# Tracing substitutions in a nanobody against a Galerina marginata protein

The target was a plastocyanin-like domain-containing protein from Galerina marginata, or possibly one domain of it: MPVRIRIHNASQGDIIQVRFSFRGHRETYSVYPGQTLQRVRVISGTWTTLSFKRRNYNWSSQRFFFTSDGQYINATNYA

The starting binder was a nanobody (VHH): QVQLQESGGGLVQAGGSLRLSCAASGRTFSINAMGWFRQAPGKEREFVAAIQWIDGITNYADSVKGRFTISRDNAKNTVYLQMNSLKPEDTAVYYCAAAVATRGGGDVDYWGQGTQVTVSS

Here is the predicted structure of the unmutated complex.
């Protein structure tokens, strides 16, 4: 069952891309400096991999186990 | 390769407390998150709690919210589950899990051997 999460970019100047698989499709979001994406749909109740990237850096992957709507992620911690 | 060793299980009276520990060894730098699952005889394994390794975000099953607390010691590669206000329905084998994401998209889960928790009424 999907839940909706919030993804924030606390950096001052980097765009952070966030990528994950949802229902068999790769989803990619760009989060601009200072932006919080609201209501990003992710799979709950299982380990879910999100990948994060800044310009000139490699992708960094992290495993999450989401359980509820409204959970907040600071993408800057992972990118 | 990640190895997980649980400890701290045992017999406790309803209303009591236990603290489980899980120490990770091997390629521990690759661990993204750790968590606890439990399985009672004849039932499917169910999620209990998880914690993100970098920033400590926690998630809990509804049945344990307010009673169980997951925490971590990153320096020791160890996760803990503090279980308070235990009920007979918490009786299960508790398994530690570690979640790793690979660059090739192959996700790998590691499991401990389990530790028995028995809550008497």
């Amino acid at each position: 069952m999907p839940v909706r999460i919030r993804i924030h970019n606390a950096s001052q100047g980097d765009i952070i891309q966030v990528r994950f698989s949802f229902r068999g499709h790769r989803e990619t979001y760009s989060v601009y400096p200072g932006q919080t994406l609201q209501r990003v749909r992710v799979i709950s109740g299982t380990w879910t991999t999100l990948s994060f990237k800044r310009r000139n850096y490699n992708w960094s992957s992290q495993r999450f186990f989401f359980t509820s709507d409204g959970q907040y992620i600071n993408a800057t911690n992972y990118a | 390769q990640v190895q997980l060793q649980e400890s701290g299980g045992g017999l406790v009276q309803a209303g009591g407390s236990l603290r489980l520990s899980c120490a990770a060894s091997g390629r521990t730098f690759s661990i993204n998150a750790m968590g606890w699952f439990r399985q009672a005889p004849g039932k499917e394994r169910e999620f209990v709690a998880a914690i993100q390794w970098i920033d400590g975000i926690t998630n809990y099953a509804d049945s344990v919210k307010g009673r169980f607390t997951i925490s971590r010691d990153n320096a020791k590669n160890t996760v803990y589950l503090q279980m308070n206000s235990l009920k007979p329905e918490d009786t299960a084998v508790y398994y530690c899990a570690a979640a790793v994401a690979t660059r090739g998209g192959g996700d790998v889960d590691y499991w401990g051997q389990g530790t028995q928790v028995t809550v008497s009424s």

Numbering is sequential along each chain and follows no antibody scheme. Nothing was measured at the bench; structures and outcomes alike were computed.

The site centred on the target strand from S61 to F64 and the following loop, together with W47, T49 and the helical Y78. The nanobody's CDR3 gathered around target R63, while CDR2 hydrogen-bonded to the target backbone and reached Y78. CDR1 met both the strand and target W47, and framework residues F37 and F47 lay against target F65.

## Mutant 1: Position 52

With Q to L at position 52, the binder was expected to bind far less tightly than the starting design. This CDR2 glutamine had hydrogen-bonded to the backbone of target R63 and rested against F64. Leucine's side chain cannot make that bond, which may be why no reliable pose emerged.

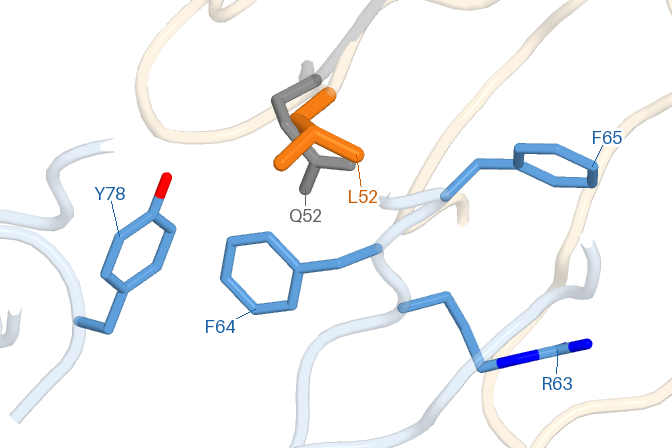
Q (gray) to L (orange) at position 52, overlaid on the earlier pose, with target R63, F64, F65 and Y78 in blue. In every panel, a dashed line is a polar contact in that particular model; a bond that most other predictions lack is treated as absent in the text.

## Mutant 2: Position 55

Carrying D to K at position 55, the modelled complex appeared much less stable than the working design. The CDR2 aspartate had touched target Y78 and hydrogen-bonded to it. The mutant could not be placed with confidence; a long, positive side chain probably cannot replace a short hydrogen-bond acceptor here.

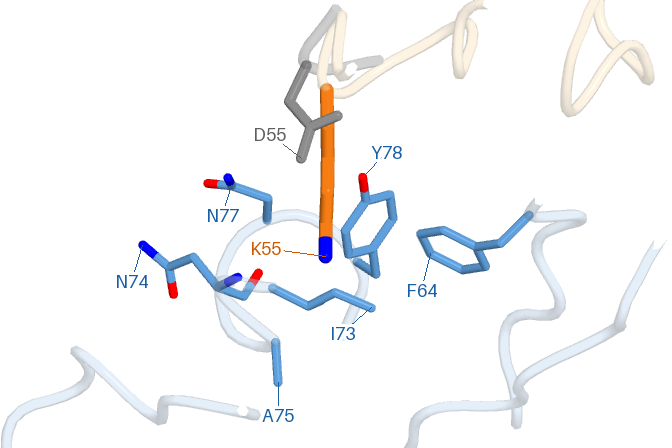
D to K at position 55, overlaid on the earlier pose near target N77 and Y78.

## Mutant 3: Position 99

Against the target, the form with A to S at position 99 was predicted to perform far worse. This CDR3 alanine had nestled against target W47 and R63. Burying an unpartnered hydroxyl there could be costly, though there was no dependable pose to check.

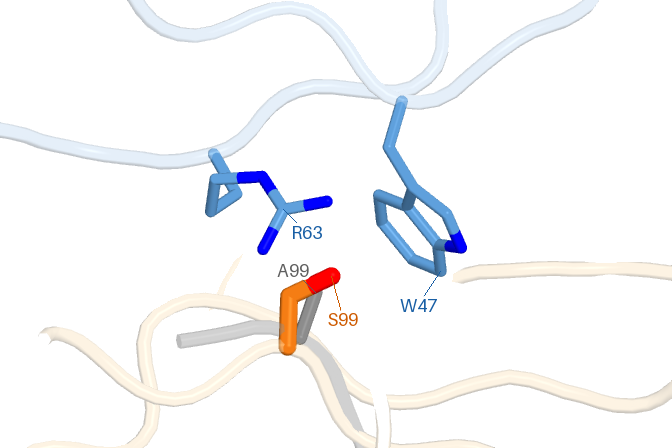
A to S at position 99, overlaid on the earlier pose beside target W47 and R63.

## Mutant 4: Position 32

As a result of N to T at position 32, predicted affinity rose sharply. The CDR1 asparagine had simply leaned on target Q62 and R63; threonine kept the Q62 contact and hydrogen-bonded to the R63 backbone. Elsewhere, the backbone of binder T58 gained a bond to target Q71, and binder N59 added contacts with target F65 and the T67 backbone. The short hydroxyl-bearing side chain may have seated the whole binder better. This became the working design.

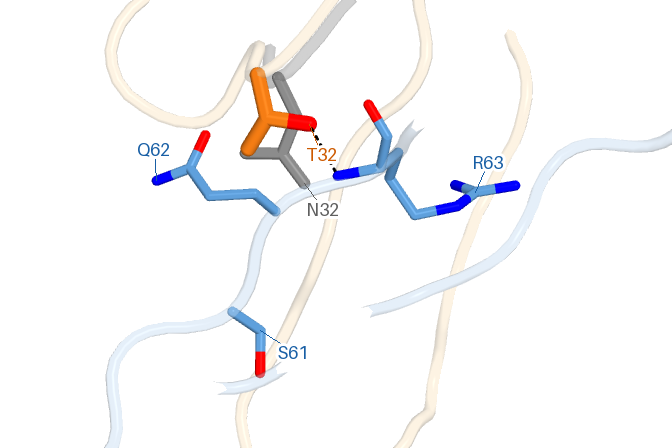
N to T at position 32, with target S61, Q62 and R63.

## Mutant 5: Position 52

With Q to L at position 52, now alongside T32, the binder was expected to bind much more weakly. Glutamine had still been bonded to the target R63 backbone, and without it the pose became uncertain. The new bond from binder T32 apparently could not compensate.

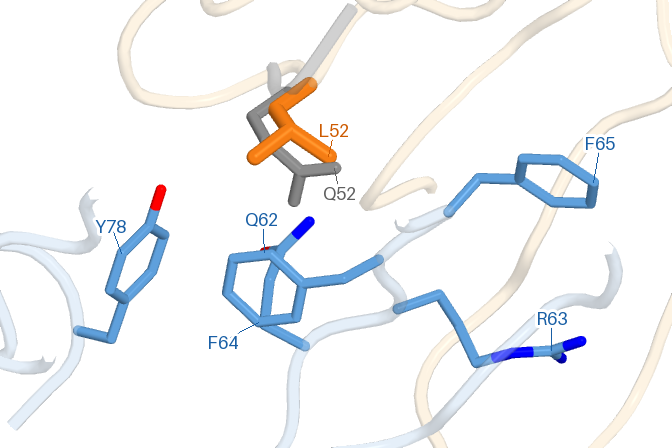
Q to L at position 52, with target Q62 through F65 and Y78.

## Mutant 6: Position 54

Carrying I to Y at position 54, the computed complex looked far less stable. The CDR2 isoleucine had packed against target Y78. No convincing arrangement was found for tyrosine, whose larger, rigid ring may not fit against the helix.

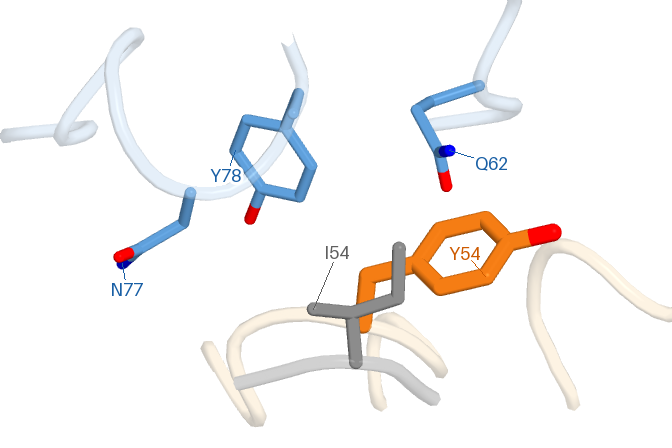
I to Y at position 54, overlaid on the earlier pose near target Q62, N77 and Y78.

## Mutant 7: Position 109

The form with D to Y at position 109 was predicted to fare much worse than the working design. The CDR3 aspartate had formed a salt bridge with target R63. Tyrosine removed the charge and added bulk, and either could explain the lack of a settled pose.

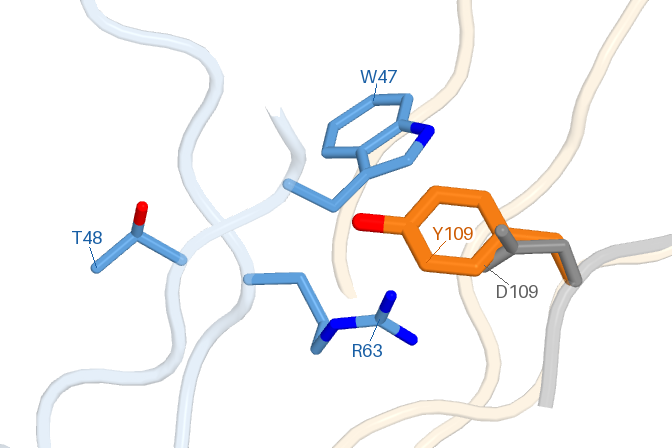
D to Y at position 109, overlaid on the earlier pose near target W47, T48 and R63.

## Mutant 8: Position 50

As a result of A to R at position 50, a great deal of predicted affinity was lost. The CDR2 alanine had sat against target W47, probably leaving little room for a long, charged side chain. The mutant had no trustworthy placement.

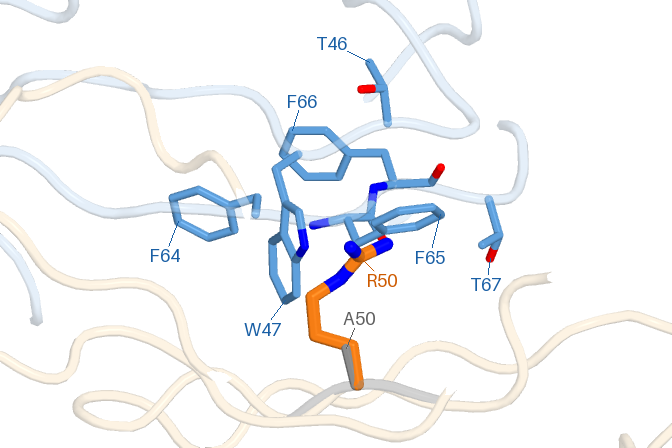
A to R at position 50, overlaid on the earlier pose near target W47 and F65.

## Mutant 9: Position 100

With V to D at position 100, binding was expected to be far weaker. The CDR3 valine had bonded to target R63 through its backbone, which aspartate could also do, so that contact does not explain the result. The loop may have been disturbed, but the pose was too uncertain to tell.

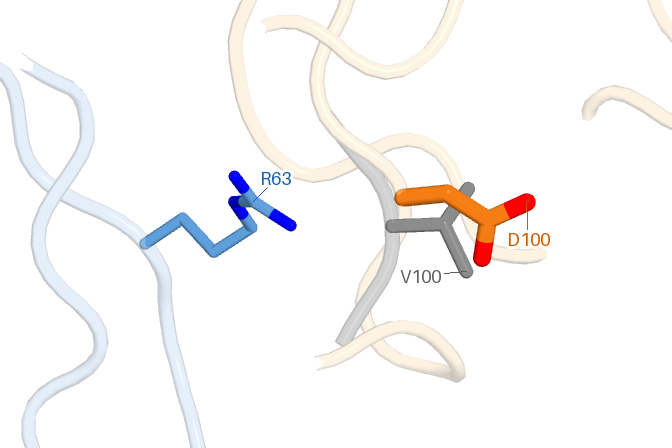
V to D at position 100, with target R63.

## Mutant 10: Position 33

Carrying A to Q at position 33, the modelled complex appeared much less stable and had no well-defined pose. This CDR1 alanine was another small residue against target W47, and glutamine probably crowded the indole ring.

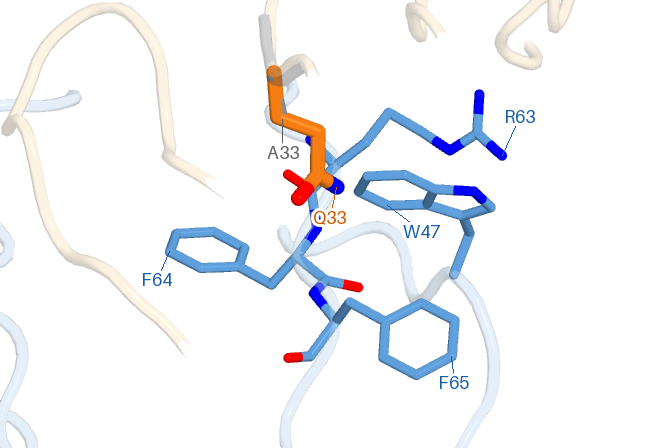
A to Q at position 33, overlaid on the earlier pose near target W47 and R63 through F65.

## Mutant 11: Position 29

Against the target, the form with F to S at position 29 was predicted to perform better. Neither residue made a persistent target contact from this CDR1 position, so the interface offers no direct explanation. S29 joined T32 in the working design.

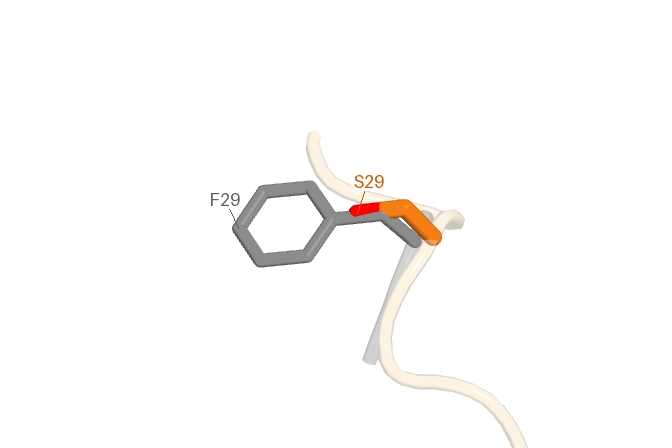
F to S at position 29, with no target residue near enough to draw.

## Mutant 12: Position 52

Following Q to L at position 52, this time with T32 and S29 present, predicted affinity fell steeply. Once more, giving up glutamine's contacts with the target R63 backbone and F64 left no credible pose. The need for a polar group here seemed to persist across backgrounds.

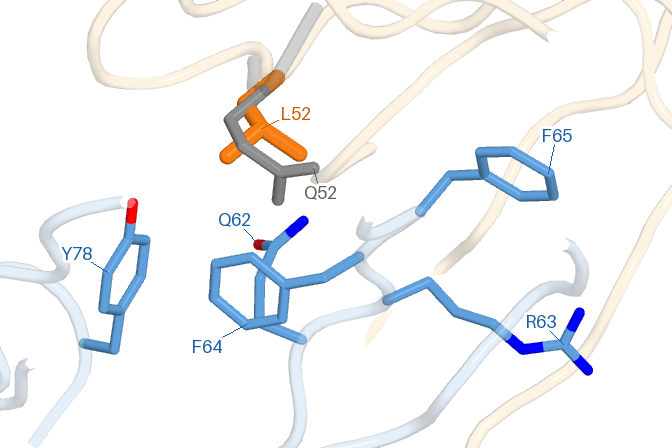
Q to L at position 52, beside target R63, F64 and their neighbours.

## Mutant 13: Position 59

With N to L at position 59, the binder was expected to hold on far less tightly. The CDR2 asparagine had lain against target F65 and hydrogen-bonded to the F65 and T67 backbones and the T67 and Q71 side chains. Leucine is similar in size but lacks the amide, the likely reason it could not be docked convincingly.

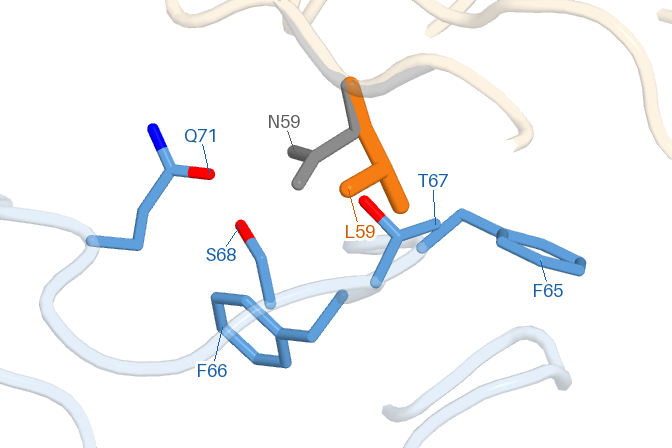
N to L at position 59, overlaid on the earlier pose near target F65, T67 and Q71.

## Mutant 14: Position 53

Carrying W to L at position 53, the computed complex appeared more stable than the working design. Neither CDR2 side chain engaged the target consistently. Binder I57 lost its contact with target I73, and binder N59 its bond to target Q71, so the contacts do not account for the gain. L53 was carried forward with S29 and T32.

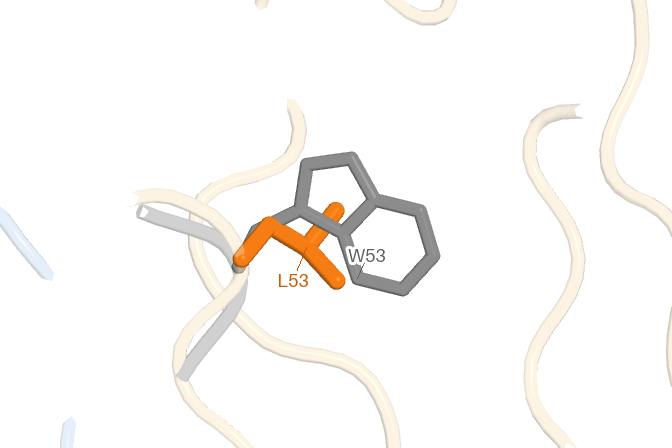
W to L at position 53, with no target residue close enough to show.

## Mutant 15: Position 54

The form with I to F at position 54 was predicted to perform much worse. Phenylalanine lay against target N77 instead of Y78, binder D55 stopped packing against N77, and binder I57 regained target I73. Together with the tyrosine mutant, this suggested that an aromatic ring fits poorly here, with or without a hydroxyl.

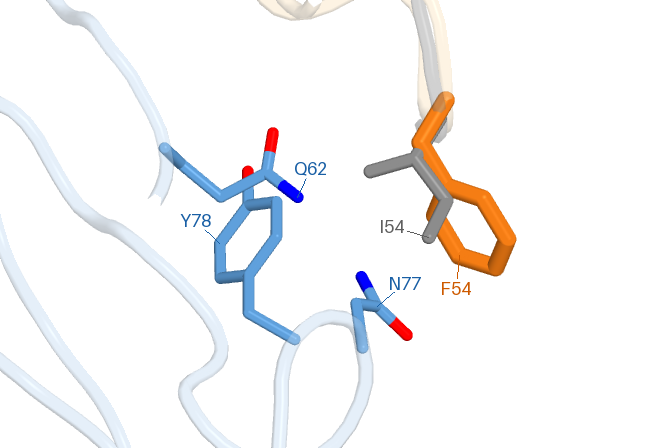
I to F at position 54, with target Q62, N77 and Y78.

## Mutant 16: Position 109

As a result of D to S at position 109, computed affinity dropped heavily. The salt bridge to target R63 vanished, the binder shifted, and its A101 also lost contact with that arginine. Since both small serine and bulky tyrosine fared badly, the missing charge was the likeliest common cause.

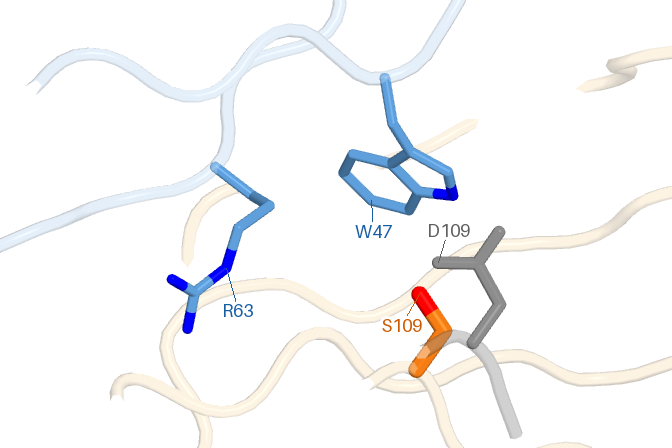
D to S at position 109, with target W47 and R63.

## Mutant 17: Position 107

With D to P at position 107, the binder was expected to bind much less tightly. The CDR3 aspartate had made a hydrogen bond to target T49 and a salt bridge to R63; proline merely rested against T49, S61 and R63. Binder T32 switched its bond from the target R63 backbone to Q62, and framework F37 and F47 lost contact with target F65 and T67, respectively. New packing by binder I54 and N59 apparently could not make up the difference.

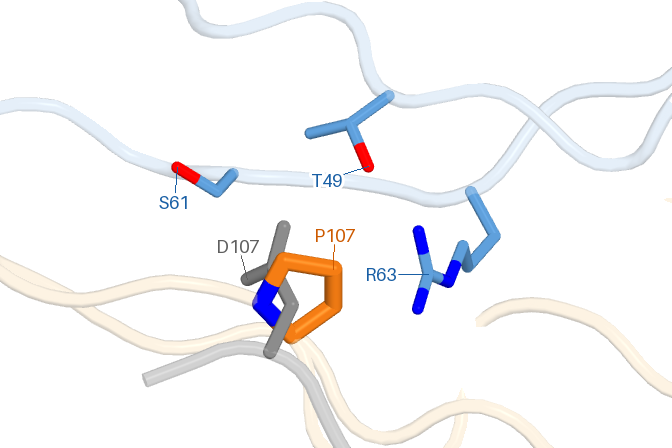
D to P at position 107, with the old binder overlaid on the new pose beside target T49, S61 and R63.

## Mutant 18: Position 59

Carrying N to G at position 59, the modelled complex appeared far less stable, and its geometry was uncertain. Glycine removed the side chain that had bonded to target F65 and T67. As with leucine, loss of the amide was the simplest explanation.

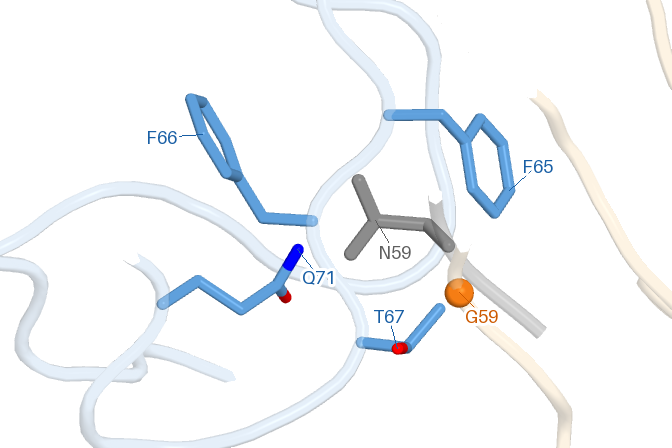
N to G at position 59, with target F65, F66, T67 and Q71.

## The final design and what the target wants

The best design combined F to S at position 29, N to T at position 32 and W to L at position 53, and was predicted to bind far better than the start: QVQLQESGGGLVQAGGSLRLSCAASGRTSSITAMGWFRQAPGKEREFVAAIQLIDGITNYADSVKGRFTISRDNAKNTVYLQMNSLKPEDTAVYYCAAAVATRGGGDVDYWGQGTQVTVSS

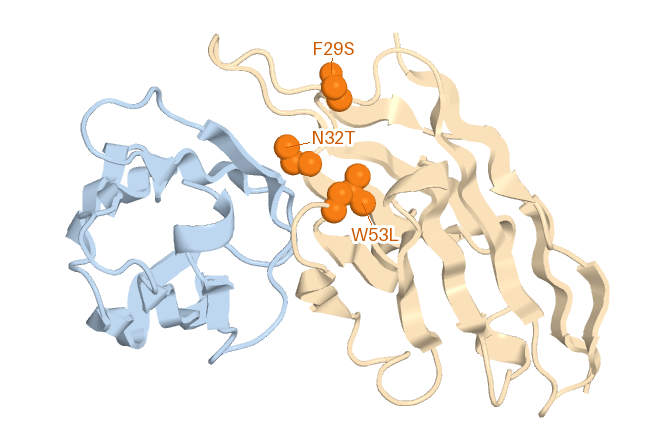
The final complex, with the target pale blue, the binder pale orange and the substituted side chains as orange spheres.

The predictions favored a binder that surrounds target R63, with acidic side chains at positions 107 and 109 and backbone hydrogen bonds from 100 and 108. They also favored polar side chains that reach the target backbone: threonine at 32, glutamine at 52 and asparagine at 59. Near target W47, alanine was preferred at binder positions 33, 50 and 99, while target Y78 was best met by isoleucine at 54 and aspartate at 55. Framework F37 and F47 covered target F65, though neither was varied.

The changes to avoid, on these predictions, were removing those charges or amides, enlarging the alanines, and placing an aromatic ring at 54 or aspartate at 100. Away from direct contact, serine at 29 and leucine at 53 were favored over the original aromatics, for reasons the contacts did not reveal.